# Side-chain swaps in a nanobody against an immunoglobulin V-set domain

Target sequence: MGPLSASLLIFWNSPTTAQVTIEAQPTKVSEGKDVLLLVHNLPKNIAGYIWYKGQIMDLQHYITAYTTDTEMILFGPAYSGRETVYSNASLLIQSVTKNDTGSYTIQIIKRGHRTEGVTGHYTLY

Starting nanobody sequence: QLQLVESGGGLVQAGGSMRLSCAASRNISNYVLGWHRQAPGKQRELVAKIQGENTYYADSVKGRFTISRDNTKNTVYLQMNSLKVEDTAVYYCAADTVGDFESYWGQGTQVTVSS

Here is the predicted structure of the unmutated complex.
Amino acid sequence: MGPLSASLLIFWNSPTTAQVTIEAQPTKVSEGKDVLLLVHNLPKNIAGYIWYKGQIMDLQHYITAYTTDTEMILFGPAYSGRETVYSNASLLIQSVTKNDTGSYTIQIIKRGHRTEGVTGHYTLY
Amino acid sequence: QLQLVESGGGLVQAGGSMRLSCAASRNISNYVLGWHRQAPGKQRELVAKIQGENTYYADSVKGRFTISRDNTKNTVYLQMNSLKVEDTAVYYCAADTVGDFESYWGQGTQVTVSS
Repeated sequence: MGPLSASLLIFWNSPTTAQVTIEAQPTKVSEGKDVLLLVHNLPKNIAGYIWYKGQIMDLQHYITAYTTDTEMILFGPAYSGRETVYSNASLLIQSVTKNDTGSYTIQIIKRGHRTEGVTGHYTLY
Repeated sequence: QLQLVESGGGLVQAGGSMRLSCAASRNISNYVLGWHRQAPGKQRELVAKIQGENTYYADSVKGRFTISRDNTKNTVYLQMNSLKVEDTAVYYCAADTVGDFESYWGQGTQVTVSS
């Protein structure tokens, strides 16, 4: 496996799209307070965003989505009424409860007919 | 491909009412449906949307416009009351779903409100 496959090494550390990272503001949130999940390193040519509760991108459990062309917010089966998605992909969760803890996943859908996704994960404690 | 065709536009006096219809070429029960408008020289803006029982209205039309849908007829409606000259625009029907993340648009219908 050594360094004989330089192109292989490069691609193992560079997925087809940039990984997005998620930053919570505040970093620690108390019950009853709001938290904003900011998304960094967004790719270009985005068709929309889907936020999921959990680590698995299951459309039966998505929270909310944003479509860039129509600028519409779509509500999913996991939507609680306290989440807001913005055009910059950030997710506001108001009045956090114990049920809001756990993993969150964003899936970013690029324009075109390809299903290339860029994902980010965050665990809210 | 989902096709959307608007109808019901035209000329109306300020203070009057008008109903726009948007006929879809297939079942729309899983779509979020919306009405956008574009006035001369302005950017297109979302006016109203409906997903299931949830509705949204732009502040400029709240209390005057009502969006509704009839899934058995694959049709979404915009009832416009108390029309103002500022409501003059081309109105577009739009549809979205998370399944394919492709936005579908109608060709638009002109609404002209005269004083």

The target was an immunoglobulin V-set domain-containing protein from Catarrhini, possibly a single domain of it. The site lay mostly on its strands. Target residues M72, L74 and F75 offered a hydrophobic stretch, T67 and the loop residue T70 offered hydroxyl groups, and A47, G48, I50 and I109 formed a nonpolar patch.

In the starting binder, K49 and Q51 of CDR2 hydrogen-bonded to the target backbone at I73 and F75, and framework H36 did so at T70. From CDR3, F101 covered the nonpolar patch and V98 met target L59 and Y62. Numbering is sequential along each chain and follows no antibody scheme.

All structures and binding outcomes here were computed predictions, not measurements.

## Trial 1: V32→F/D96→H

The paired swap V32→F/D96→H was predicted to weaken binding greatly. In the starting binder, V32 of CDR1 rested against target L74, while D96 of CDR3 touched target T67, T70 and L74 and hydrogen-bonded to T70. The variant could not be placed reliably on the target. Two rings may have crowded a space that had held short side chains, but their effects could not be separated. The starting design remained the incumbent.

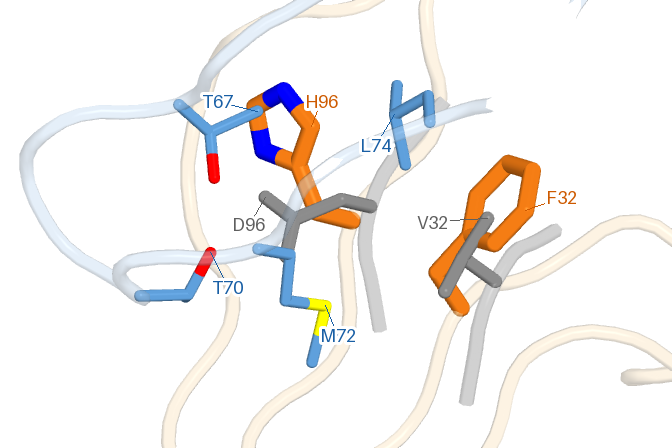
Binder swaps V32→F/D96→H beside target T67, T70, M72 and L74, with old side chains in gray, new ones in orange and target residues in blue. Here and below, any dashes link polar atoms that lie close in one sampled model; the description keeps to bonds found in a majority of the models.

## Trial 2: N54→F

With N54→F in CDR2, the modelled interaction got stronger. The asparagine had touched only target F75, whereas the phenylalanine reached both F75 and Y79. An aromatic ring probably suited this aromatic pair better than a small polar amide. Elsewhere, binder H36 settled against target T70, and binder D96 gained a hydrogen bond to target T67. This variant became the incumbent.

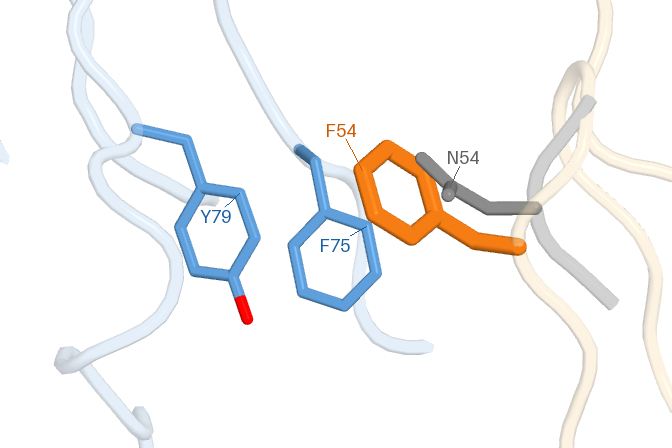
Binder swap N54→F beside target F75 and Y79.

## Trial 3: Q51→E/V98→A

Predicted binding fell sharply with Q51→E/V98→A. Binder Q51 had lain against target L74 and F75 and hydrogen-bonded to the F75 backbone, while binder V98 had met target L59, Y62 and L74. No dependable complex emerged for the variant. Glutamate lacks glutamine's side-chain hydrogen-bond donor and would bring charge to a nonpolar surface, and alanine would cover less than valine. Either could have caused the loss, and neither was kept.

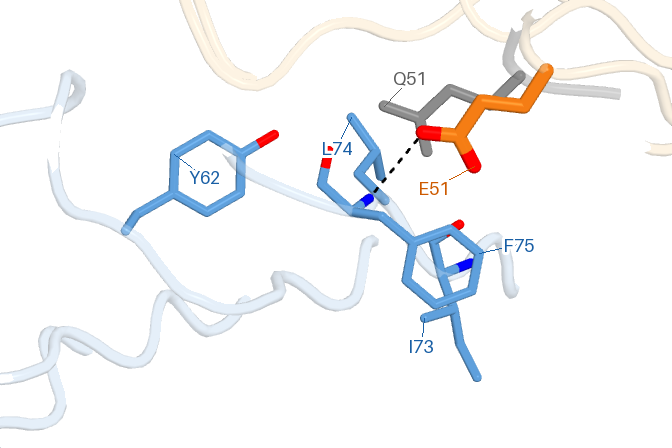
Binder swap Q51→E with target Y62, I73, L74 and F75.

## Trial 4: D96→E/F101→M

The CDR3 swaps D96→E/F101→M weakened the modelled interaction. Binder E96 still touched target T67, T70 and M72 and hydrogen-bonded to T70, but lost the bond to T67. Binder M101 kept the phenylalanine's partners except target A47. Binder V98 gained target I50, while binder H36 and L46 lost close packing with target T70 and M72, respectively. The longer acid or the more flexible methionine may have loosened the fit. The incumbent stayed.

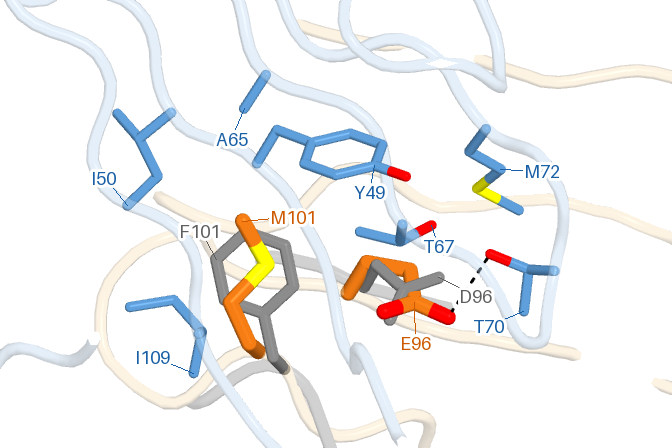
Binder swaps D96→E/F101→M among target I50, T67, T70, M72 and I109.

## Trial 5: A94→Y

A94→Y, at the base of CDR3, made predicted binding much weaker and was dropped. The alanine had only grazed target T70 and M72, and the tyrosine variant had no trustworthy placement. Light contact apparently did not mean that there was room for a large ring.

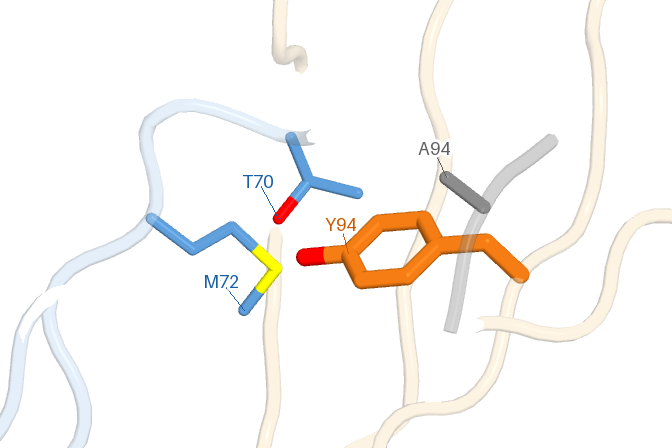
Binder swap A94→Y near target T70 and M72.

## Trial 6: D96→I

On its own, D96→I was predicted to weaken binding. The binder's aspartate had hydrogen-bonded to target T67 and T70 and also touched M72. Isoleucine could not form those side-chain bonds and added bulk, but the complex was too uncertain to show which mattered. The incumbent was unchanged.

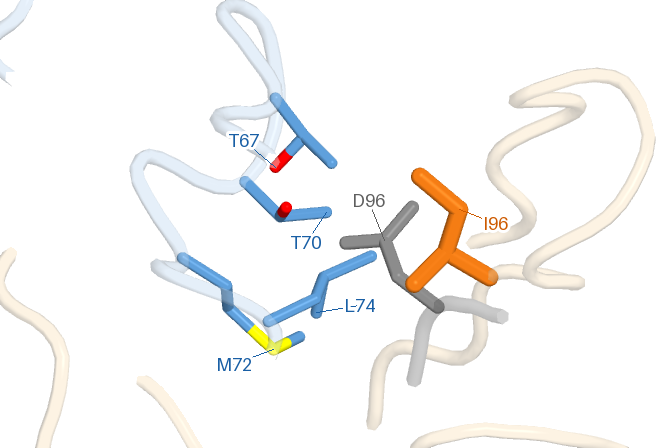
Binder swap D96→I with target T67, T70, M72 and L74.

## Trial 7: A95→S/V98→N

The modelled interaction became far weaker with A95→S/V98→N. In CDR3, A95 had merely brushed target M72, whereas V98 had sat against target L59, Y62 and L74. No reliable binding arrangement was found. A polar amide would plausibly suit that hydrophobic cluster poorly, although the serine may also have contributed. Both swaps were discarded.

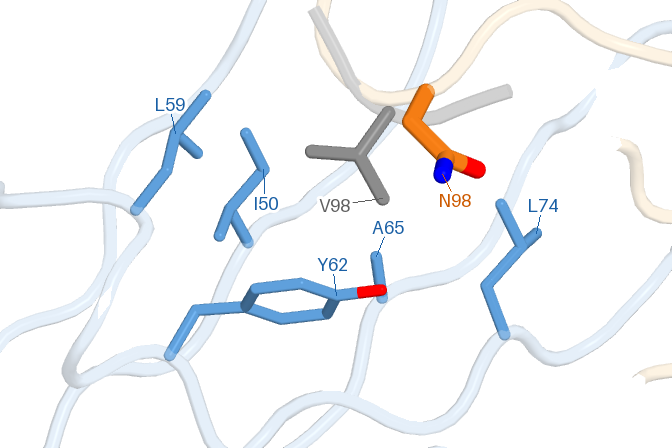
Binder swap V98→N, laid onto the earlier design's pose, with target I50, L59, Y62, A65 and L74.

## Trial 8: V98→I/S103→R

V98→I/S103→R brought a large loss in predicted binding and was not carried forward. Binder V98 had contacted target L59, Y62 and L74, and binder S103, later in CDR3, had touched target D69. Isoleucine preserved the hydrophobic character, and arginine could in principle pair with the aspartate, yet the variant had no convincing docked position. Extra bulk at either site may have outweighed the compatible chemistry.

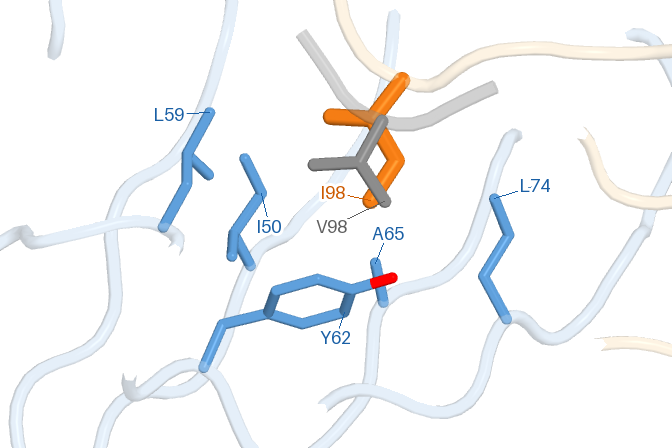
Binder swap V98→I among target I50, L59, Y62, A65 and L74.

## Trial 9: S103→T

The single swap S103→T made the modelled interaction much weaker. The serine had lain against target loop residue D69, and the threonine variant could not be positioned with confidence. Threonine keeps the hydroxyl but adds a methyl branch, which may have disturbed the shape of CDR3. The contacts did not explain so large an effect. Serine was retained.

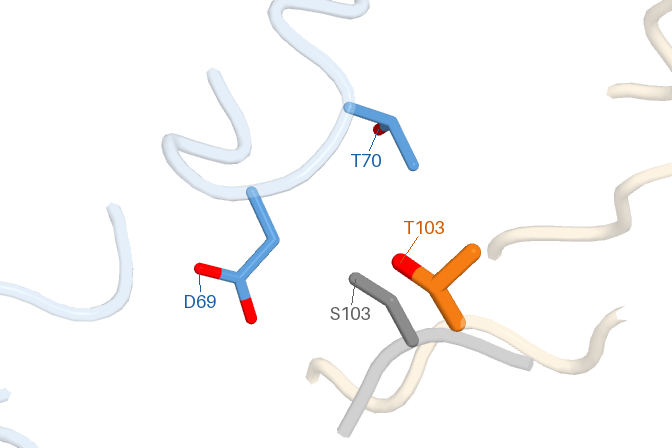
Binder swap S103→T beside target D69 and T70.

## Trial 10: A94→W

A94→W was predicted to weaken binding severely. The binder's alanine had made only glancing contact with target T70 and M72, and tryptophan left the complex unresolved. Together with the tyrosine result, this suggested that the position had no space for a large aromatic side chain. The incumbent kept its alanine.

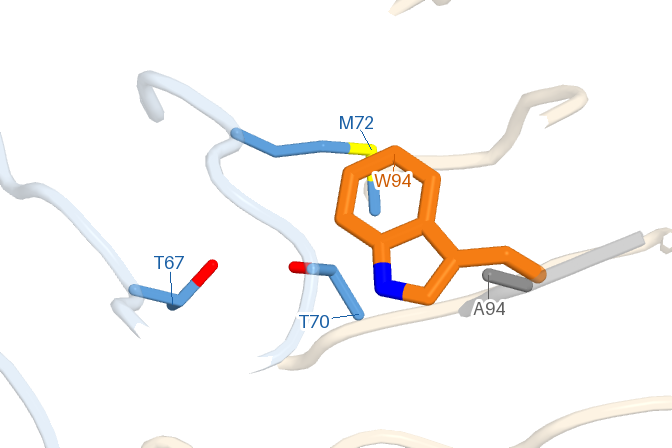
Binder swap A94→W, laid onto the earlier design's pose, with target T67, T70 and M72.

## Trial 11: D96→V

D96→V strengthened the modelled interaction. The binder gave up the aspartate's hydrogen bonds to target T67 and T70, but valine kept contact with T67 and M72 and added L74. Binder S103 also gained a hydrogen bond to target D69.

A compact nonpolar group probably suited the target's methionine and leucine better than a partly buried charge. Isoleucine, only one carbon larger, had weakened predicted binding, so size seemed to matter as well as hydrophobicity. V96 joined F54 in the new incumbent.

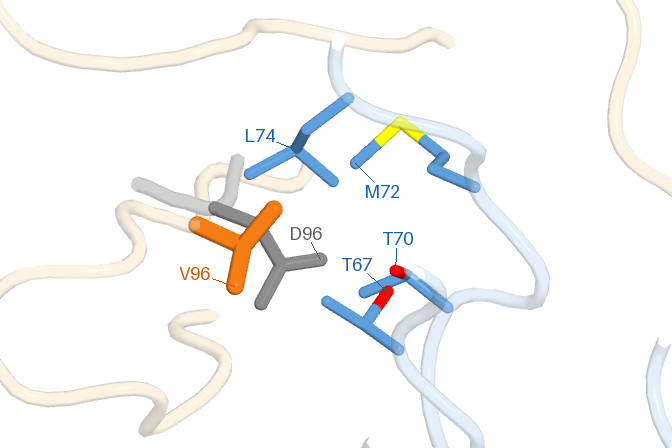
Binder swap D96→V with target T67, T70, M72 and L74.

## Trial 12: V32→A/L33→V

The CDR1 pair V32→A/L33→V was predicted to strengthen binding. Binder V32 had pressed against target M72 and L74, which A32 only skimmed. Binder position 33 had marginal contact with target M72 both before and after. No new contact explained the gain. Smaller side chains may have eased crowding, but neither swap was tested alone. Both entered the incumbent.

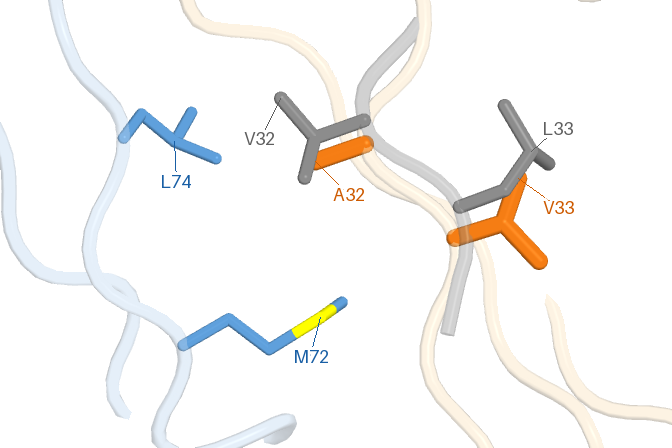
Binder swaps V32→A/L33→V near target M72 and L74.

## Trial 13: F101→L

Predicted binding was essentially unchanged by F101→L. The binder's leucine kept contact with target G48, I50 and I109 while losing A47 and T67. An aliphatic side chain thus appeared to serve this patch about as well as a ring. The incumbent retained F101.

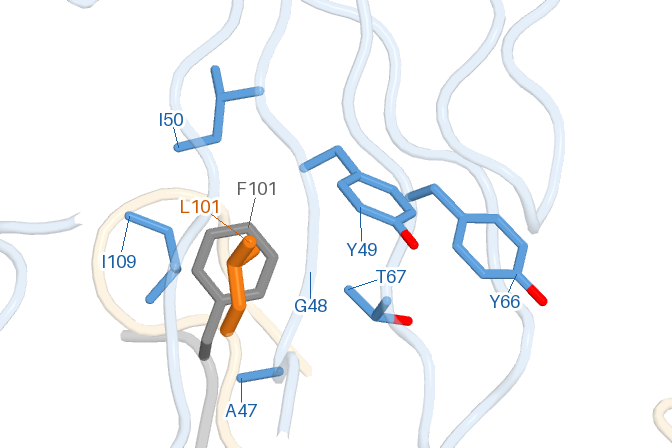
Binder swap F101→L among target A47, G48, I50, T67 and I109.

## Trial 14: A32→L

With A32→L, the modelled interaction got far weaker. Leucine made close contact with target M72 and L74, where alanine had hardly reached. Binder H36 gained target M72 and binder F101 gained target A65, but binder V96 lost M72. The leucine may have competed with V96 for the same surface, giving a poorer fit despite the added contacts. Alanine stayed.

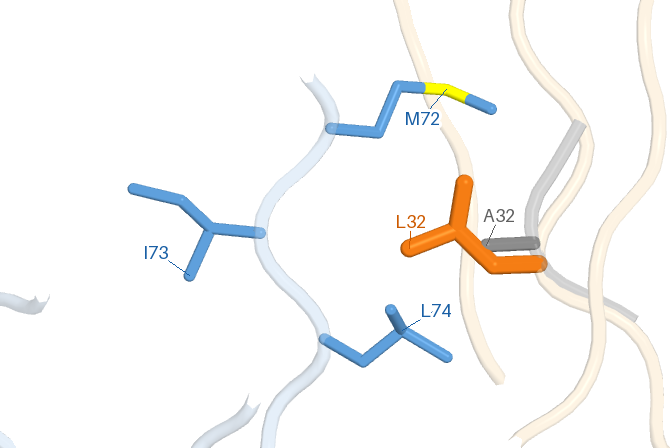
Binder swap A32→L beside target M72, I73 and L74.

## Trial 15: F101→I

F101→I left the modelled interaction about level with the incumbent's. Isoleucine held on to target T67 and I109 but lost A47, G48 and I50. Binder E102 gained a hydrogen bond to the backbone of target G112, which may have offset the reduced coverage. The swap was not adopted.

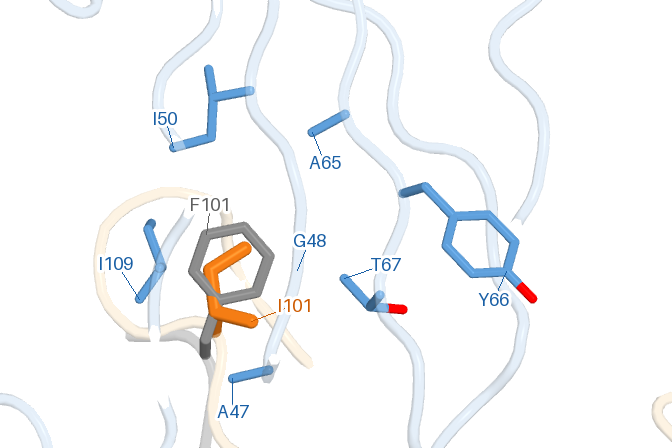
Binder swap F101→I among target A47, G48, I50, T67 and I109.

## Trial 16: Q51→I

A steep drop in predicted binding followed Q51→I. The binder's glutamine had combined contact with target L74 and F75 with a hydrogen bond to the F75 backbone. The variant yielded no credible complex. Although these neighbours were hydrophobic, the position probably depended on the amide's hydrogen bond or its unbranched reach, both of which isoleucine lacks. The incumbent stood.

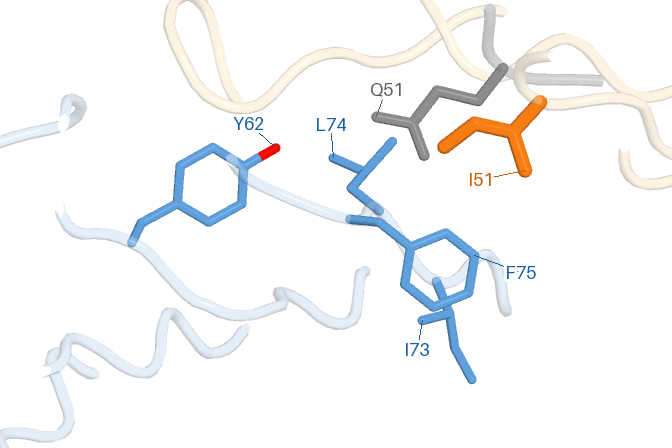
Binder swap Q51→I with target Y62, I73, L74 and F75.

## The resulting design

The best design was the incumbent from trial 12, carrying V32→A/L33→V/N54→F/D96→V. It was predicted to bind much more strongly than the start, and its interface was modelled with moderate confidence.

Final nanobody sequence: QLQLVESGGGLVQAGGSMRLSCAASRNISNYAVGWHRQAPGKQRELVAKIQGEFTYYADSVKGRFTISRDNTKNTVYLQMNSLKVEDTAVYYCAAVTVGDFESYWGQGTQVTVSS

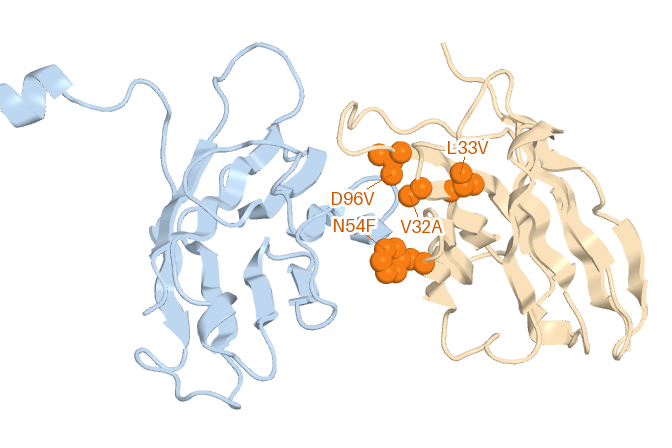
The whole final complex, with the target in pale blue, the binder in pale orange and side chains that differ from the start as orange spheres.

## What this target wants from a binder

The predictions favored closely fitted hydrophobic contacts alongside hydrogen bonds to the target backbone. Binder H36, K49 and Q51 supplied those bonds, to target T70, I73 and F75, respectively. Of these, only Q51 was varied, and glutamine was preferred. Binder framework residues L46 and W105, also never varied, rested against target M72 and T70.

On the binder, the favored side chains were an aromatic ring at 54 against target F75 and Y79, a compact valine at 96 against target T67, M72 and L74, and valine at 98 against target I50, L59 and Y62. The evidence at 98 came only from paired swaps. Binder position 101 was more tolerant, with phenylalanine, leucine and isoleucine faring similarly.

The predictions argued against bulk at binder positions 32 and 94, side chains larger than valine at 96, and replacing Q51 or S103. Around target M72 and L74 in particular, they favored small side chains that left room for their neighbours.